# Which mutations help an antibody Fv against a BetI-type repressor C-terminal domain?

The target is a BetI-type transcriptional repressor C-terminal domain-containing protein from Bacteria candidate phyla.

Target sequence: MKAAKRAKRAASATPGARRRAAVPGRRPRPPGAQAVEERGLPIVRELARVARGGEAPGVKLEGALEILFGAYGESDPEFSGLLLTGWTRAREDKQHRLTMAWLREQSRLSLREILAEGVARGAFRSDLDADACAAIILGAAEGCLLQAPSHGGPVPPARIVGALLALAAPAPPCVAG

Starting antibody Fv, each chain numbered sequentially from its first residue: VH: QVQLVQSGAEVKKPGSSVKVSCKASGGNIRNQRISWVRQAPGQGLEWMGWIKSLYGAANYAQKFQGRVIITADESSNTAYMELNSLKSEDTAVYYCAKSEYLGNRGGGSFFVNVLTIWGQGTMVTVSS VL: DIVLTQTPLSLPVSLGDQASISCRSSQSLLDIFGNNRLHWYLQKPGQSPKLLIYKASNRFSGVPDRFSGSGSGTDFTLKISRVEAEDLGVYFCSQTVGRYTVTFGAGTKLELK

Folding the sequences together gives this model.
């Protein structure tokens, strides 16, 4: 009873000013959940477009990593804050939880598709677990980007992306010449 | 300091092939994107394609698809561009080039496909 | 296919003049994060091209502050506030909004009157 009343008042307490981005005829969402969705949807769509494209799997994976690290990095420093706030609120707010989970799962599925294609075609290591590696890559991107506003540390994100690409690639021939 | 050093000038007959080399120093080419760009005398720049040997794939401009082959040899740290079925209009300077990563967390995109390091160019002349 | 149109194709100047070079794209060069993926190169006589400006307005390392880039979407401008002899050559705009391809404009020759 009290939780339902608070949720109803919270929805009515953030009217108007956030609705500039809202589509007519669509119900307003809590401002934080709507902001995360608005910033996350282009990423999800672009990852899916890359995954379904005609390029070689390695080219697709590099493109997907560029999207993930570019999205969470210096071009939109407020997005990392929205992600952190979104996960914090997801503990108590169902709308934030559903939004965060959906964006992450759609991104993971696009990465999995690229990785699975690369394994099937021999572009990536044959022992690569596409489901697990997609989750690891997404987690790595989120972890690095949540630290990005405070991190001027020794490893630039571009080198991290290079390392992730190398981990998926087949090992170089080890036969000495 | 990364440098790209290209093979010397070549004179070729129509219908033949040319293979230009681009040796990198100061870094392993395995995880680097090497692009090829040509410039006919008095003309503009024309992107031909790129390779990243880490995943064994090249991407080609549509105009050159089927005539250009871009490869890399990690053991010699060298990229190659081979152009087949040469015509007189293929007379040009051929450049290899690569991007350095330009951004950091405060400065820009990590993967702007921007060519910051260029080879000296290789003149290929196609004449009878 | 994205087409870049540079104007003028030839720009005669006197040393000390301001110079302004335009690049127009057939499509928006904004990526999904709002970055303009438009870049400027200078090719001095007898040299390989060199990067001047990336992402429309960011000067590359070592580029003098008399060079500035501006514009967004489809219309971009490179300005030189006071032309020096070392600035003479051909200026190319380039786009990378298509993740896997690179396109160049036809070039603008900056030359002495």
């Amino acid at each position: 009873m009290k939780a339902a009343k608070r949720a109803k008042r919270a929805a009515s307490a953030t009217p108007g000013a956030r609705r500039r981005a809202a589509v007519p005829g669509r119900r307003p969402r809590p401002p934080g959940a709507q902001a995360v969705e608005e910033r996350g949807l282009p990423i999800v769509r672009e990852l899916a477009r890359v995954a379904r494209g005609g390029e070689a799997p390695g080219v697709k994976l590099e493109g997907a990593l560029e999207i993930l690290f570019g999205a969470y990095g210096e071009s939109d420093p407020e997005f990392s804050g929205l992600l952190l706030t979104g996960w914090t609120r997801a503990r108590e707010d169902k709308q934030h939880r559903l939004t965060m989970a959906w964006l992450r799962e759609q991104s993971r599925l696009s990465l999995r598709e690229i990785l699975a294609e690369g394994v099937a075609r021999g572009a990536f290591r044959s022992d690569l677990d596409a489901d697990a590696c997609a989750a690891i890559i997404l987690g790595a991107a989120e972890g690095c980007l949540l630290q990005a506003p405070s991190h001027g540390g020794p490893v630039p994100p571009a080198r991290i992306v290079g390392a992730l690409l190398a981990l998926a690639a087949p090992a170089p021939p080890c036969v000495a010449g | 300091q990364v440098q790209l050093v290209q093979s010397g000038a070549e004179v070729k007959k129509p219908g033949s092939s040319v293979k230009v080399s681009c040796k990198a120093s100061g870094g392993n080419i395995r995880n680097q994107r090497i692009s090829w760009v040509r410039q006919a005398p008095g003309q503009g720049l024309e992107w031909m394609g790129w390779i990243k040997s880490l995943y064994g794939a090249a991407n080609y401009a549509q105009k050159f698809q089927g005539r250009v082959i871009i490869t890399a040899d990690e053991s010699s740290n060298t990229a190659y561009m081979e152009l087949n079925s040469l015509k007189s209009e293929d007379t040009a300077v051929y450049y290899c080039a690569k991007s350095e990563y330009l951004g950091n967390r405060g400065g820009g995109s990590f993967f702007v496909n921007v060519l910051t390091i260029w080879g000296q160019g290789t003149m290929v002349t196609v004449s009878s | 296919d994205i087409v870049l149109t540079q104007t003028p194709l030839s720009l005669p100047v006197s040393l000390g003049d301001q110079a302004s070079i335009s690049c127009r794209s057939s499509q928006s060069l904004l990526d999904i994060f709002g970055n303009n993926r438009l870049h400027w190169y200078l090719q001095k006589p007898g040299q390989s091209p060199k990067l001047l400006i990336y992402k429309a307005s960011n000067r590359f390392s070592g580029v003098p502050d008399r060079f500035s880039g501006s514009g967004s979407g489809t219309d971009f401008t490179l300005k030189i506030s006071r032309v020096e002899a070392e600035d003479l050559g051909v200026y190319f705009c380039s786009q990378t909004v298509g993740r896997y391809t690179v396109t160049f404009g036809a070039g603008t020759k900056l030359e002495l009157k």

Everything below, structures and outcomes alike, was computed by a structure prediction model, not measured, and real binding may look different.

## Heavy-chain Y55->K

Y55 sits in CDR-H2. In the starting design its ring lay against G58 and V59 of the target, and it hydrogen-bonded to the target's E62. The mutation put a long, positively charged lysine there.

This mutant was predicted to bind far worse, so the starting design remained the running best. The model gave no trustworthy placement for the complex, so there were no new contacts to read. A plausible reason is that lysine gave up the aromatic surface that had covered G58 and V59, and a nearby acid did not make up for it.

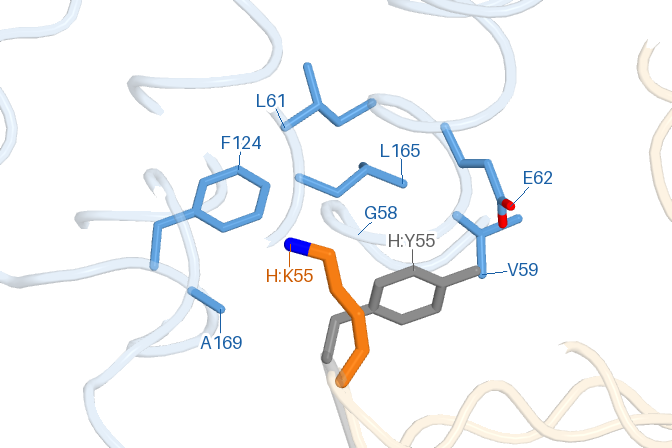
Heavy-chain Y55->K laid onto the earlier design's pose, with the old side chain in gray, the new one in orange and target residues including G58, V59 and E62 in blue. Only one of the repeated predictions is pictured each time, with dashes for its possible hydrogen bonds; the text goes by what most predictions agree on, which may be fewer bonds.

## Heavy-chain G108->Q

G108 is in CDR-H3, where it made only glancing contact with the target's E74. Glutamine added a longer, polar side chain.

The modelled interface was essentially unchanged, and the mutation was not kept. Q108 still did no more than graze E74, while neighbouring heavy-chain F111 lost its contact with A158. The extra length probably found nothing useful to hold at this edge of the interface.

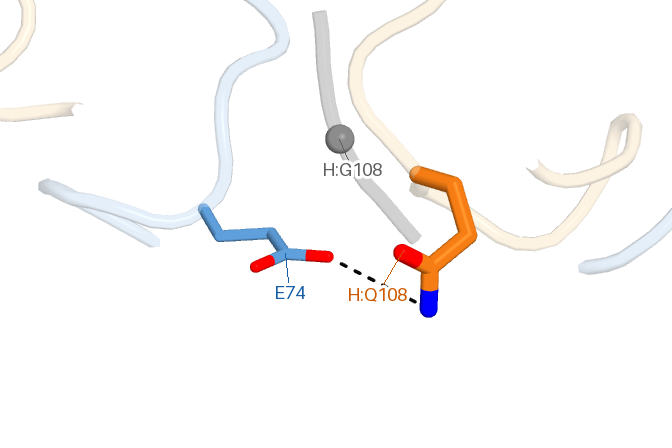
Heavy-chain G108->Q beside target residue E74.

## Heavy-chain F111->R

F111, also in CDR-H3, rested against the target's E66, A158 and V161. The mutation exchanged its aromatic ring for a long, charged arginine.

The modelled interface deteriorated badly, and the running best stayed as it was. R111 only skimmed P156 and A158. Heavy-chain F110 picked up E66, but heavy-chain N31 lost its hydrogen bond to the backbone of G162. The likely problem is a charged group replacing a greasy one beside the nonpolar A158 and V161.

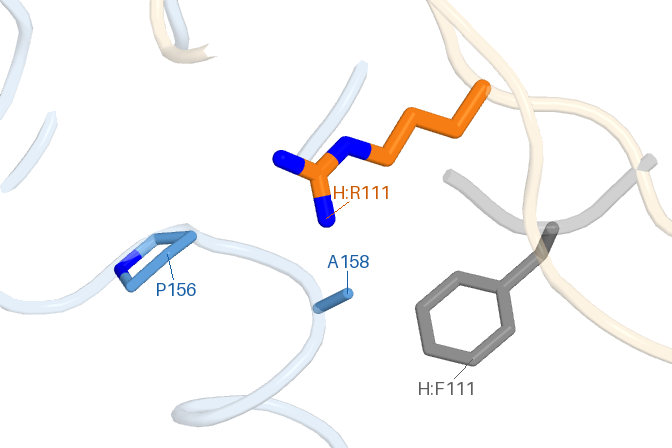
Heavy-chain F111->R near target residues P156 and A158, with the old binder laid onto the new pose.

## Heavy-chain G106->K

G106 is another CDR-H3 glycine that just brushed E74. Lysine brought a positive charge close to that acid, which looks attractive on paper.

This mutant was predicted to bind about as well as the running best, and the mutation was dropped. K106 formed no lasting contact with the target, so the hoped-for charge pairing with E74 never appeared. That would explain the lack of any gain.

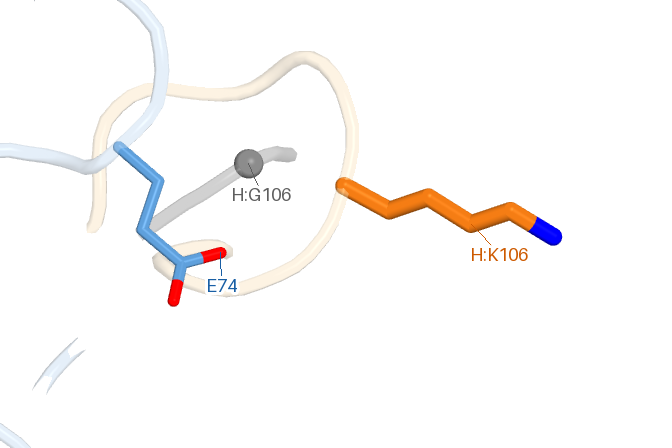
Heavy-chain G106->K near target residue E74.

## Heavy-chain N104->Y/G106->Y/G108->K

All three positions are in CDR-H3, and each had only a light touch on E74. Two received tyrosines and the third a lysine.

The modelled interface came out level with the running best, which was retained. This happened despite real changes in contact: Y104 settled against P156 and P157, and Y106 lay along A148 and H151 with a hydrogen bond to the backbone of A148. K108 still barely reached E74, and F110 lost P157. The new contacts may have been offset by that loss, but the contacts don't settle it.

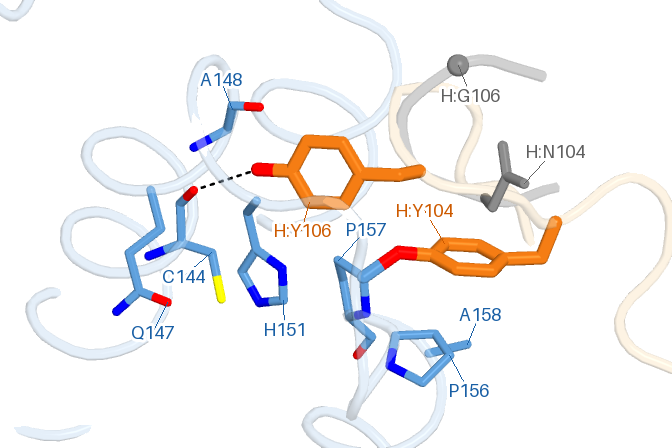
Heavy-chain N104->Y and G106->Y among target residues including A148, H151, P156 and P157.

## Heavy-chain Y55->V

Back to CDR-H2, where Y55 still covered G58 and V59 and hydrogen-bonded to E62. Valine is much smaller and cannot make that hydrogen bond through its side chain.

This mutant was predicted to bind better and became the running best, so V55 was carried forward. V55 kept G58 and V59 and also lay against E62. Heavy-chain L54 gained G162 but lost A169, the N31 hydrogen bond to the backbone of G162 disappeared, and light-chain R99 ended up near the like-charged R49. The inference is that a compact, nonpolar side chain suits this spot well enough to outweigh the lost hydrogen bond.

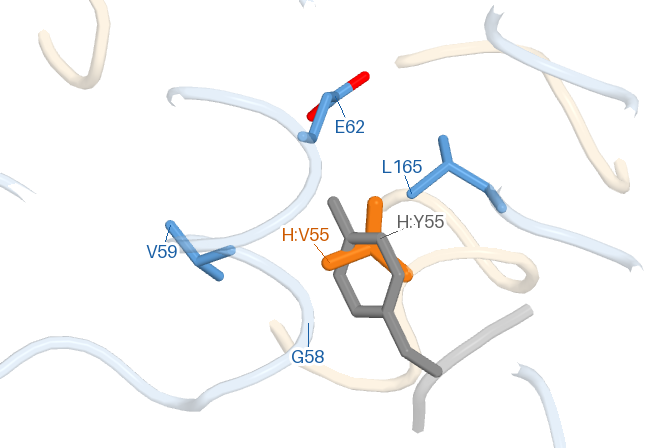
Heavy-chain Y55->V against target residues G58, V59, E62 and L165.

## Heavy-chain N59->A/light-chain I32->N/light-chain F33->Y

Heavy-chain N59, in CDR-H2, only grazed the target's E55. The two light-chain residues, both in CDR-L1, did more: I32 sat against P42, I43 and E46, and F33 against I43, I67, G70 and A71.

The modelled interface deteriorated sharply, and none of the three was kept. A59 had no lasting contact, N32 merely skimmed E46, and Y33 held on to A71 alone. Heavy-chain V55 also lost V59 and E62. Added polarity in the nonpolar CDR-L1 contact is a reasonable suspect, though the mutant cannot say which mutation did the harm.

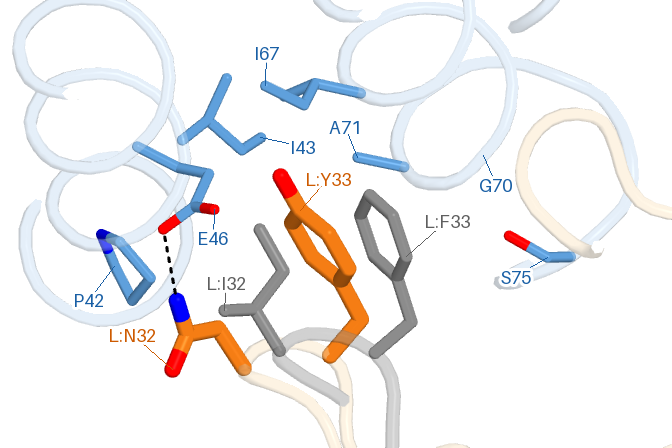
Light-chain I32->N and F33->Y near target residues including P42, I43, E46, I67 and A71.

## Heavy-chain A57->G/heavy-chain N113->K/light-chain T96->N

Heavy-chain A57, in CDR-H2, lightly touched A56 and V59. Heavy-chain N113 in CDR-H3 and light-chain T96 in CDR-L3 had no lasting contact with the target.

This mutant was predicted to bind better, and all three mutations were carried into the new running best. K113 formed salt bridges with E62 and E66, while G57 and N96 changed nothing in their own contacts. V55 gained L165, heavy-chain Y101 gained E66, and L54 lost G162. A positive charge facing two acids is the most natural explanation, but the three mutations were never separated.

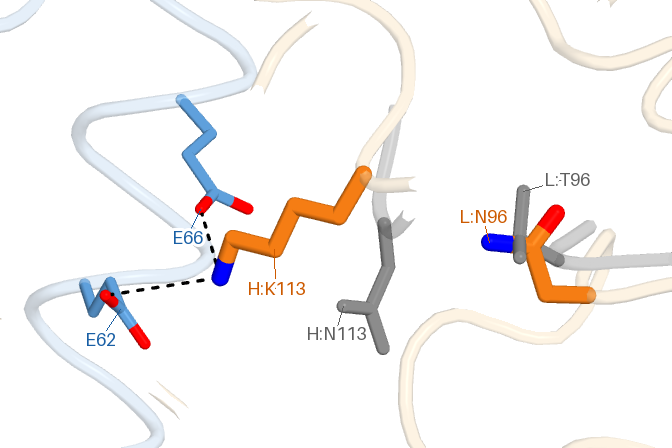
Heavy-chain N113->K and light-chain T96->N, with target residues E62 and E66.

## Light-chain V102->T

V102 is in CDR-L3 but had no lasting contact with the target. Threonine is similar in size and more polar.

The modelled interface held steady, and the running best was unchanged. T102 made no lasting contact either. A modest swap away from the target would be expected to matter little.

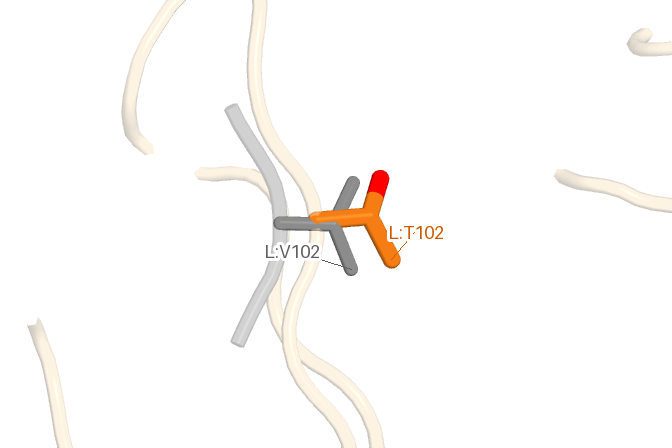
Light-chain V102->T, with no target residue close enough to be drawn.

## Heavy-chain G107->P/heavy-chain F111->L/light-chain Y100->F

In the running best, heavy-chain G107 brushed F69, G70, G73 and E74, and F111 now lay against G70 and S75. Light-chain Y100, in CDR-L3, covered E55 and V59.

Predicted binding was about the same, and the three mutations were set aside. P107 rested on D76, L111 reached E66, F69, P157, A158 and V161, and F100 kept E55 and V59 while adding V50 and G63. Against that, F110 lost A158 and light-chain R99 lost its salt bridge with E46. Leucine and phenylalanine kept these surfaces nonpolar, which may be why the combination was tolerated.

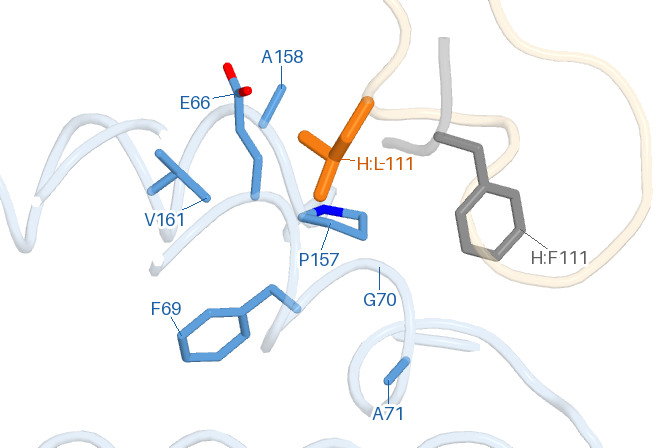
Heavy-chain F111->L among target residues including E66, F69, P157, A158 and V161.

## Heavy-chain Q32->L

Q32 is in CDR-H1 and had no lasting contact with the target. Leucine replaced its polar side chain with a nonpolar one.

The modelled interface neither gained nor lost appreciably, so Q32 stayed. L32 found no target surface, and heavy-chain K52 lost its packing against E62. A nonpolar side chain has little to offer where it has nothing to cover.

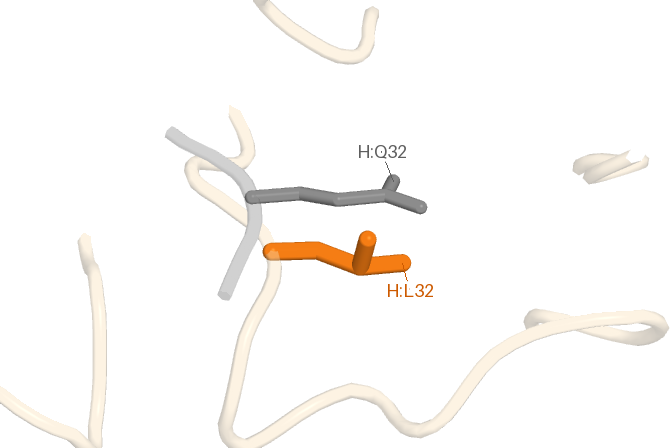
Heavy-chain Q32->L, with no target residue close enough to be drawn.

## Heavy-chain G108->Q/heavy-chain F110->M/light-chain F33->L

G108 just touched S75. F110 sat against E66, P157, A158 and V161, and light-chain F33 against I67, G70 and A71.

This mutant was predicted to bind about as well as the running best, which stayed in place. Q108 grazed E74, S75 and P157, M110 lost all lasting contact, and L33 kept G70 and A71 but not I67. The contacts alone would suggest a loss, so they don't explain the result.

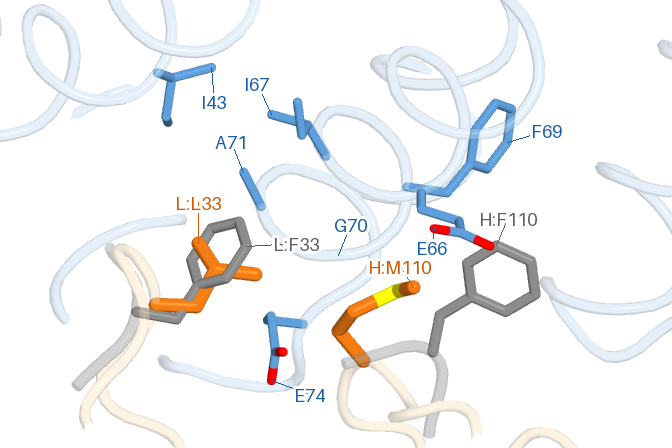
Heavy-chain F110->M and light-chain F33->L near target residues including E66, I67, G70 and A71.

## Heavy-chain V55->F/G106->Y/L115->F

V55 now lay against G58, V59, E62 and L165. G106 and L115, both in CDR-H3, had no lasting contact with the target.

The modelled interface deteriorated, and the running best kept V55, G106 and L115. F55 held G58 and L165 and reached F124 and A169, but lost V59 and E62. Y106 lay on H151, and F115 touched nothing steadily. Heavy-chain R30 and N31 even regained hydrogen bonds, to the backbones of P170 and G162. Phenylalanine may be too bulky to sit where valine did, although the mutations came together.

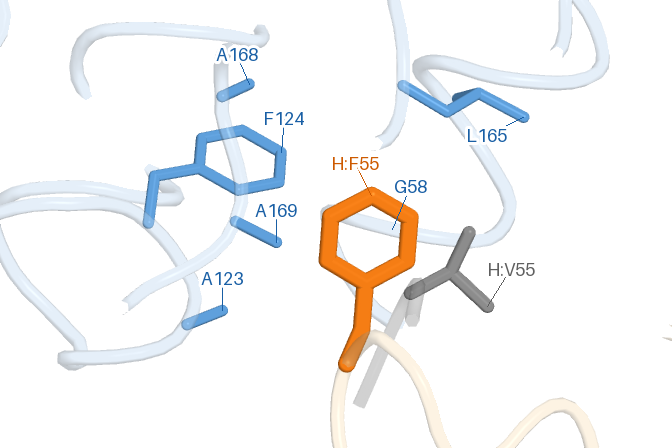
Heavy-chain V55->F near target residues including G58, F124, L165 and A169, with the old binder laid onto the new pose.

## Heavy-chain V55->M

This mutant tested the same position alone. V55 had its contacts with G58, V59, E62 and L165, and methionine is also nonpolar but longer.

It was predicted to bind worse, and V55 remained in the running best. M55 kept G58 and turned to F124 and A169, losing V59, E62 and L165. With no other mutation to blame, the likely reason is size: the longer side chain reached past the surface that valine covered.

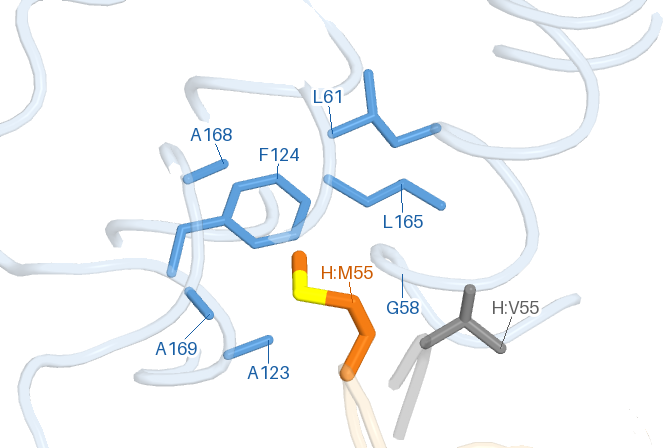
Heavy-chain V55->M near target residues including G58, F124, L165 and A169.

## Heavy-chain N104->D/R105->P/F110->S

N104 grazed E74, R105 had no lasting contact, and F110 still sat against E66, P157, A158 and V161. All three are in CDR-H3.

The modelled interface was on a par with the running best, and the mutations were not adopted. D104 and P105 made no steady contact, and S110 only brushed S75, although neighbouring S109 moved onto P157. Losing the F110 ring looked costly but wasn't in this combination, and the contacts don't say why.

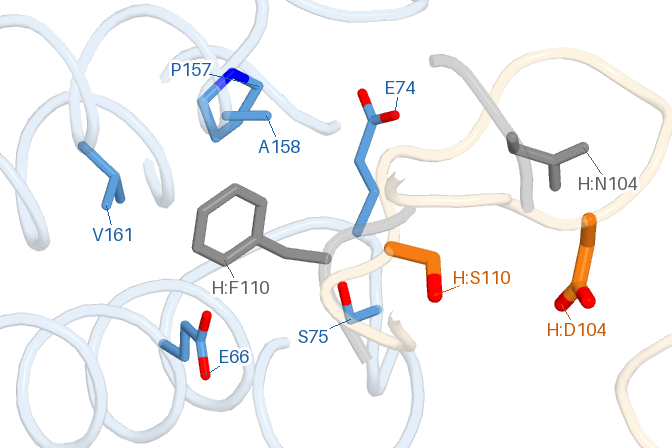
Heavy-chain N104->D and F110->S near target residues including E66, E74, P157 and A158.

## Heavy-chain V55->T/F111->Y/K113->D

V55 covered G58, V59, E62 and L165, F111 lay against G70 and S75, and K113 held its salt bridges with E62 and E66. The last mutation reversed a charge.

Predicted binding was far worse, and the running best was untouched. The binder shifted on the target. T55 kept only G58 and L165, Y111 moved to E66 and P157, and D113 sat near the like-charged E66. Light-chain R99 also lost its salt bridge with E46. Repulsion between acids is a likely contributor, but the shares of the three mutations are unknown.

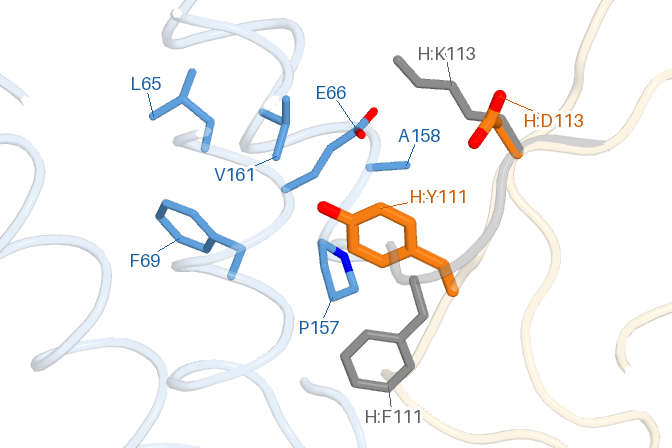
Heavy-chain F111->Y and K113->D near target residues including E66, P157 and A158, with the old binder laid onto the new pose.

## Heavy-chain G57->F/heavy-chain G107->F/light-chain F33->L

G57 lightly touched A56 and V59, G107 brushed F69, G70, G73 and E74, and light-chain F33 covered I67, G70 and A71.

The modelled interface deteriorated severely, and all three mutations were rejected. F57 pressed against A56 and V59 while V55 lost V59 and E62. F107 had no lasting contact, and L33 again lost only I67. Crowding by a bulky ring at position 57 would fit the displaced V55 contacts, though the mutant does not isolate it.

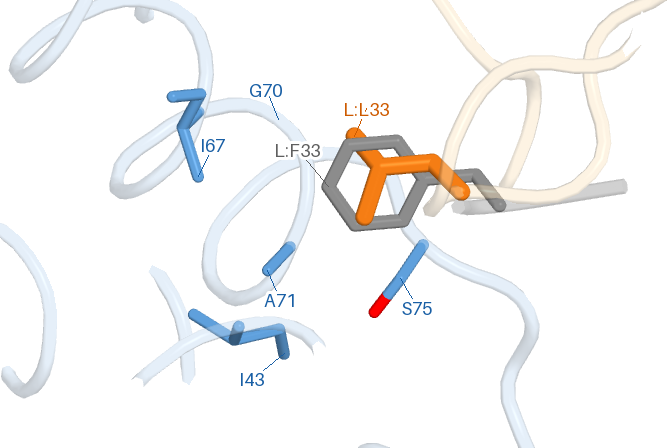
Light-chain F33->L near target residues I43, I67, G70, A71 and S75.

## The overall best

The overall best carries heavy-chain Y55->V, A57->G and N113->K plus light-chain T96->N. It is predicted to bind far better than the starting design, with a confidently modelled interface.

Final design: VH: QVQLVQSGAEVKKPGSSVKVSCKASGGNIRNQRISWVRQAPGQGLEWMGWIKSLVGGANYAQKFQGRVIITADESSNTAYMELNSLKSEDTAVYYCAKSEYLGNRGGGSFFVKVLTIWGQGTMVTVSS VL: DIVLTQTPLSLPVSLGDQASISCRSSQSLLDIFGNNRLHWYLQKPGQSPKLLIYKASNRFSGVPDRFSGSGSGTDFTLKISRVEAEDLGVYFCSQNVGRYTVTFGAGTKLELK

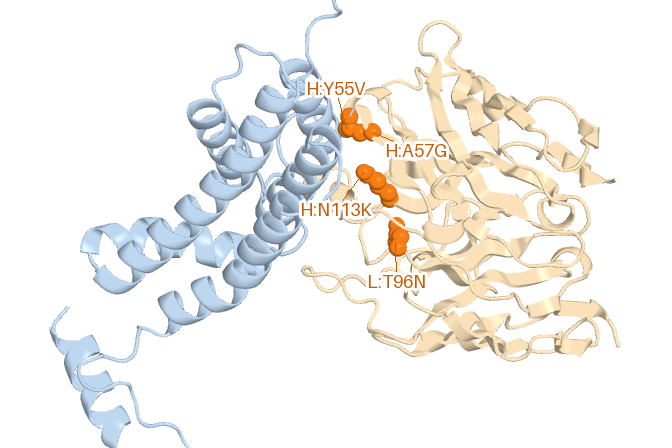
The whole final complex, with the target in pale blue, the binder in pale orange and the side chains that differ from the start as orange spheres.

## What this target wants from a binder

The predictions favor a small, nonpolar side chain at heavy-chain position 55, facing the target's G58, V59, E62 and L165. Valine beat tyrosine, and methionine alone was worse than valine. Lysine was far worse than tyrosine, while phenylalanine and threonine appeared only in losing combinations.

They also favor positive charge opposite the target's acids. Heavy-chain R33, K52 and K113 pair with E62, K113 also with E66, and light-chain R99 with E46 and E66. Only K113 was varied, always in company, so its value is likely rather than proven.

Heavy-chain position 111 should avoid arginine; leucine was tolerated in combination. In CDR-L1, I32 and F33 supply nonpolar cover for I43, I67, G70 and A71. Polar replacements there came with a large loss, while F33->L had mixed company and mixed results.

The tip of CDR-H3, positions 104 to 108, accepted many changes without gain, so it is a poor place to expect improvement. Avoid acids facing E62 and E66, and be wary of bulk around position 57.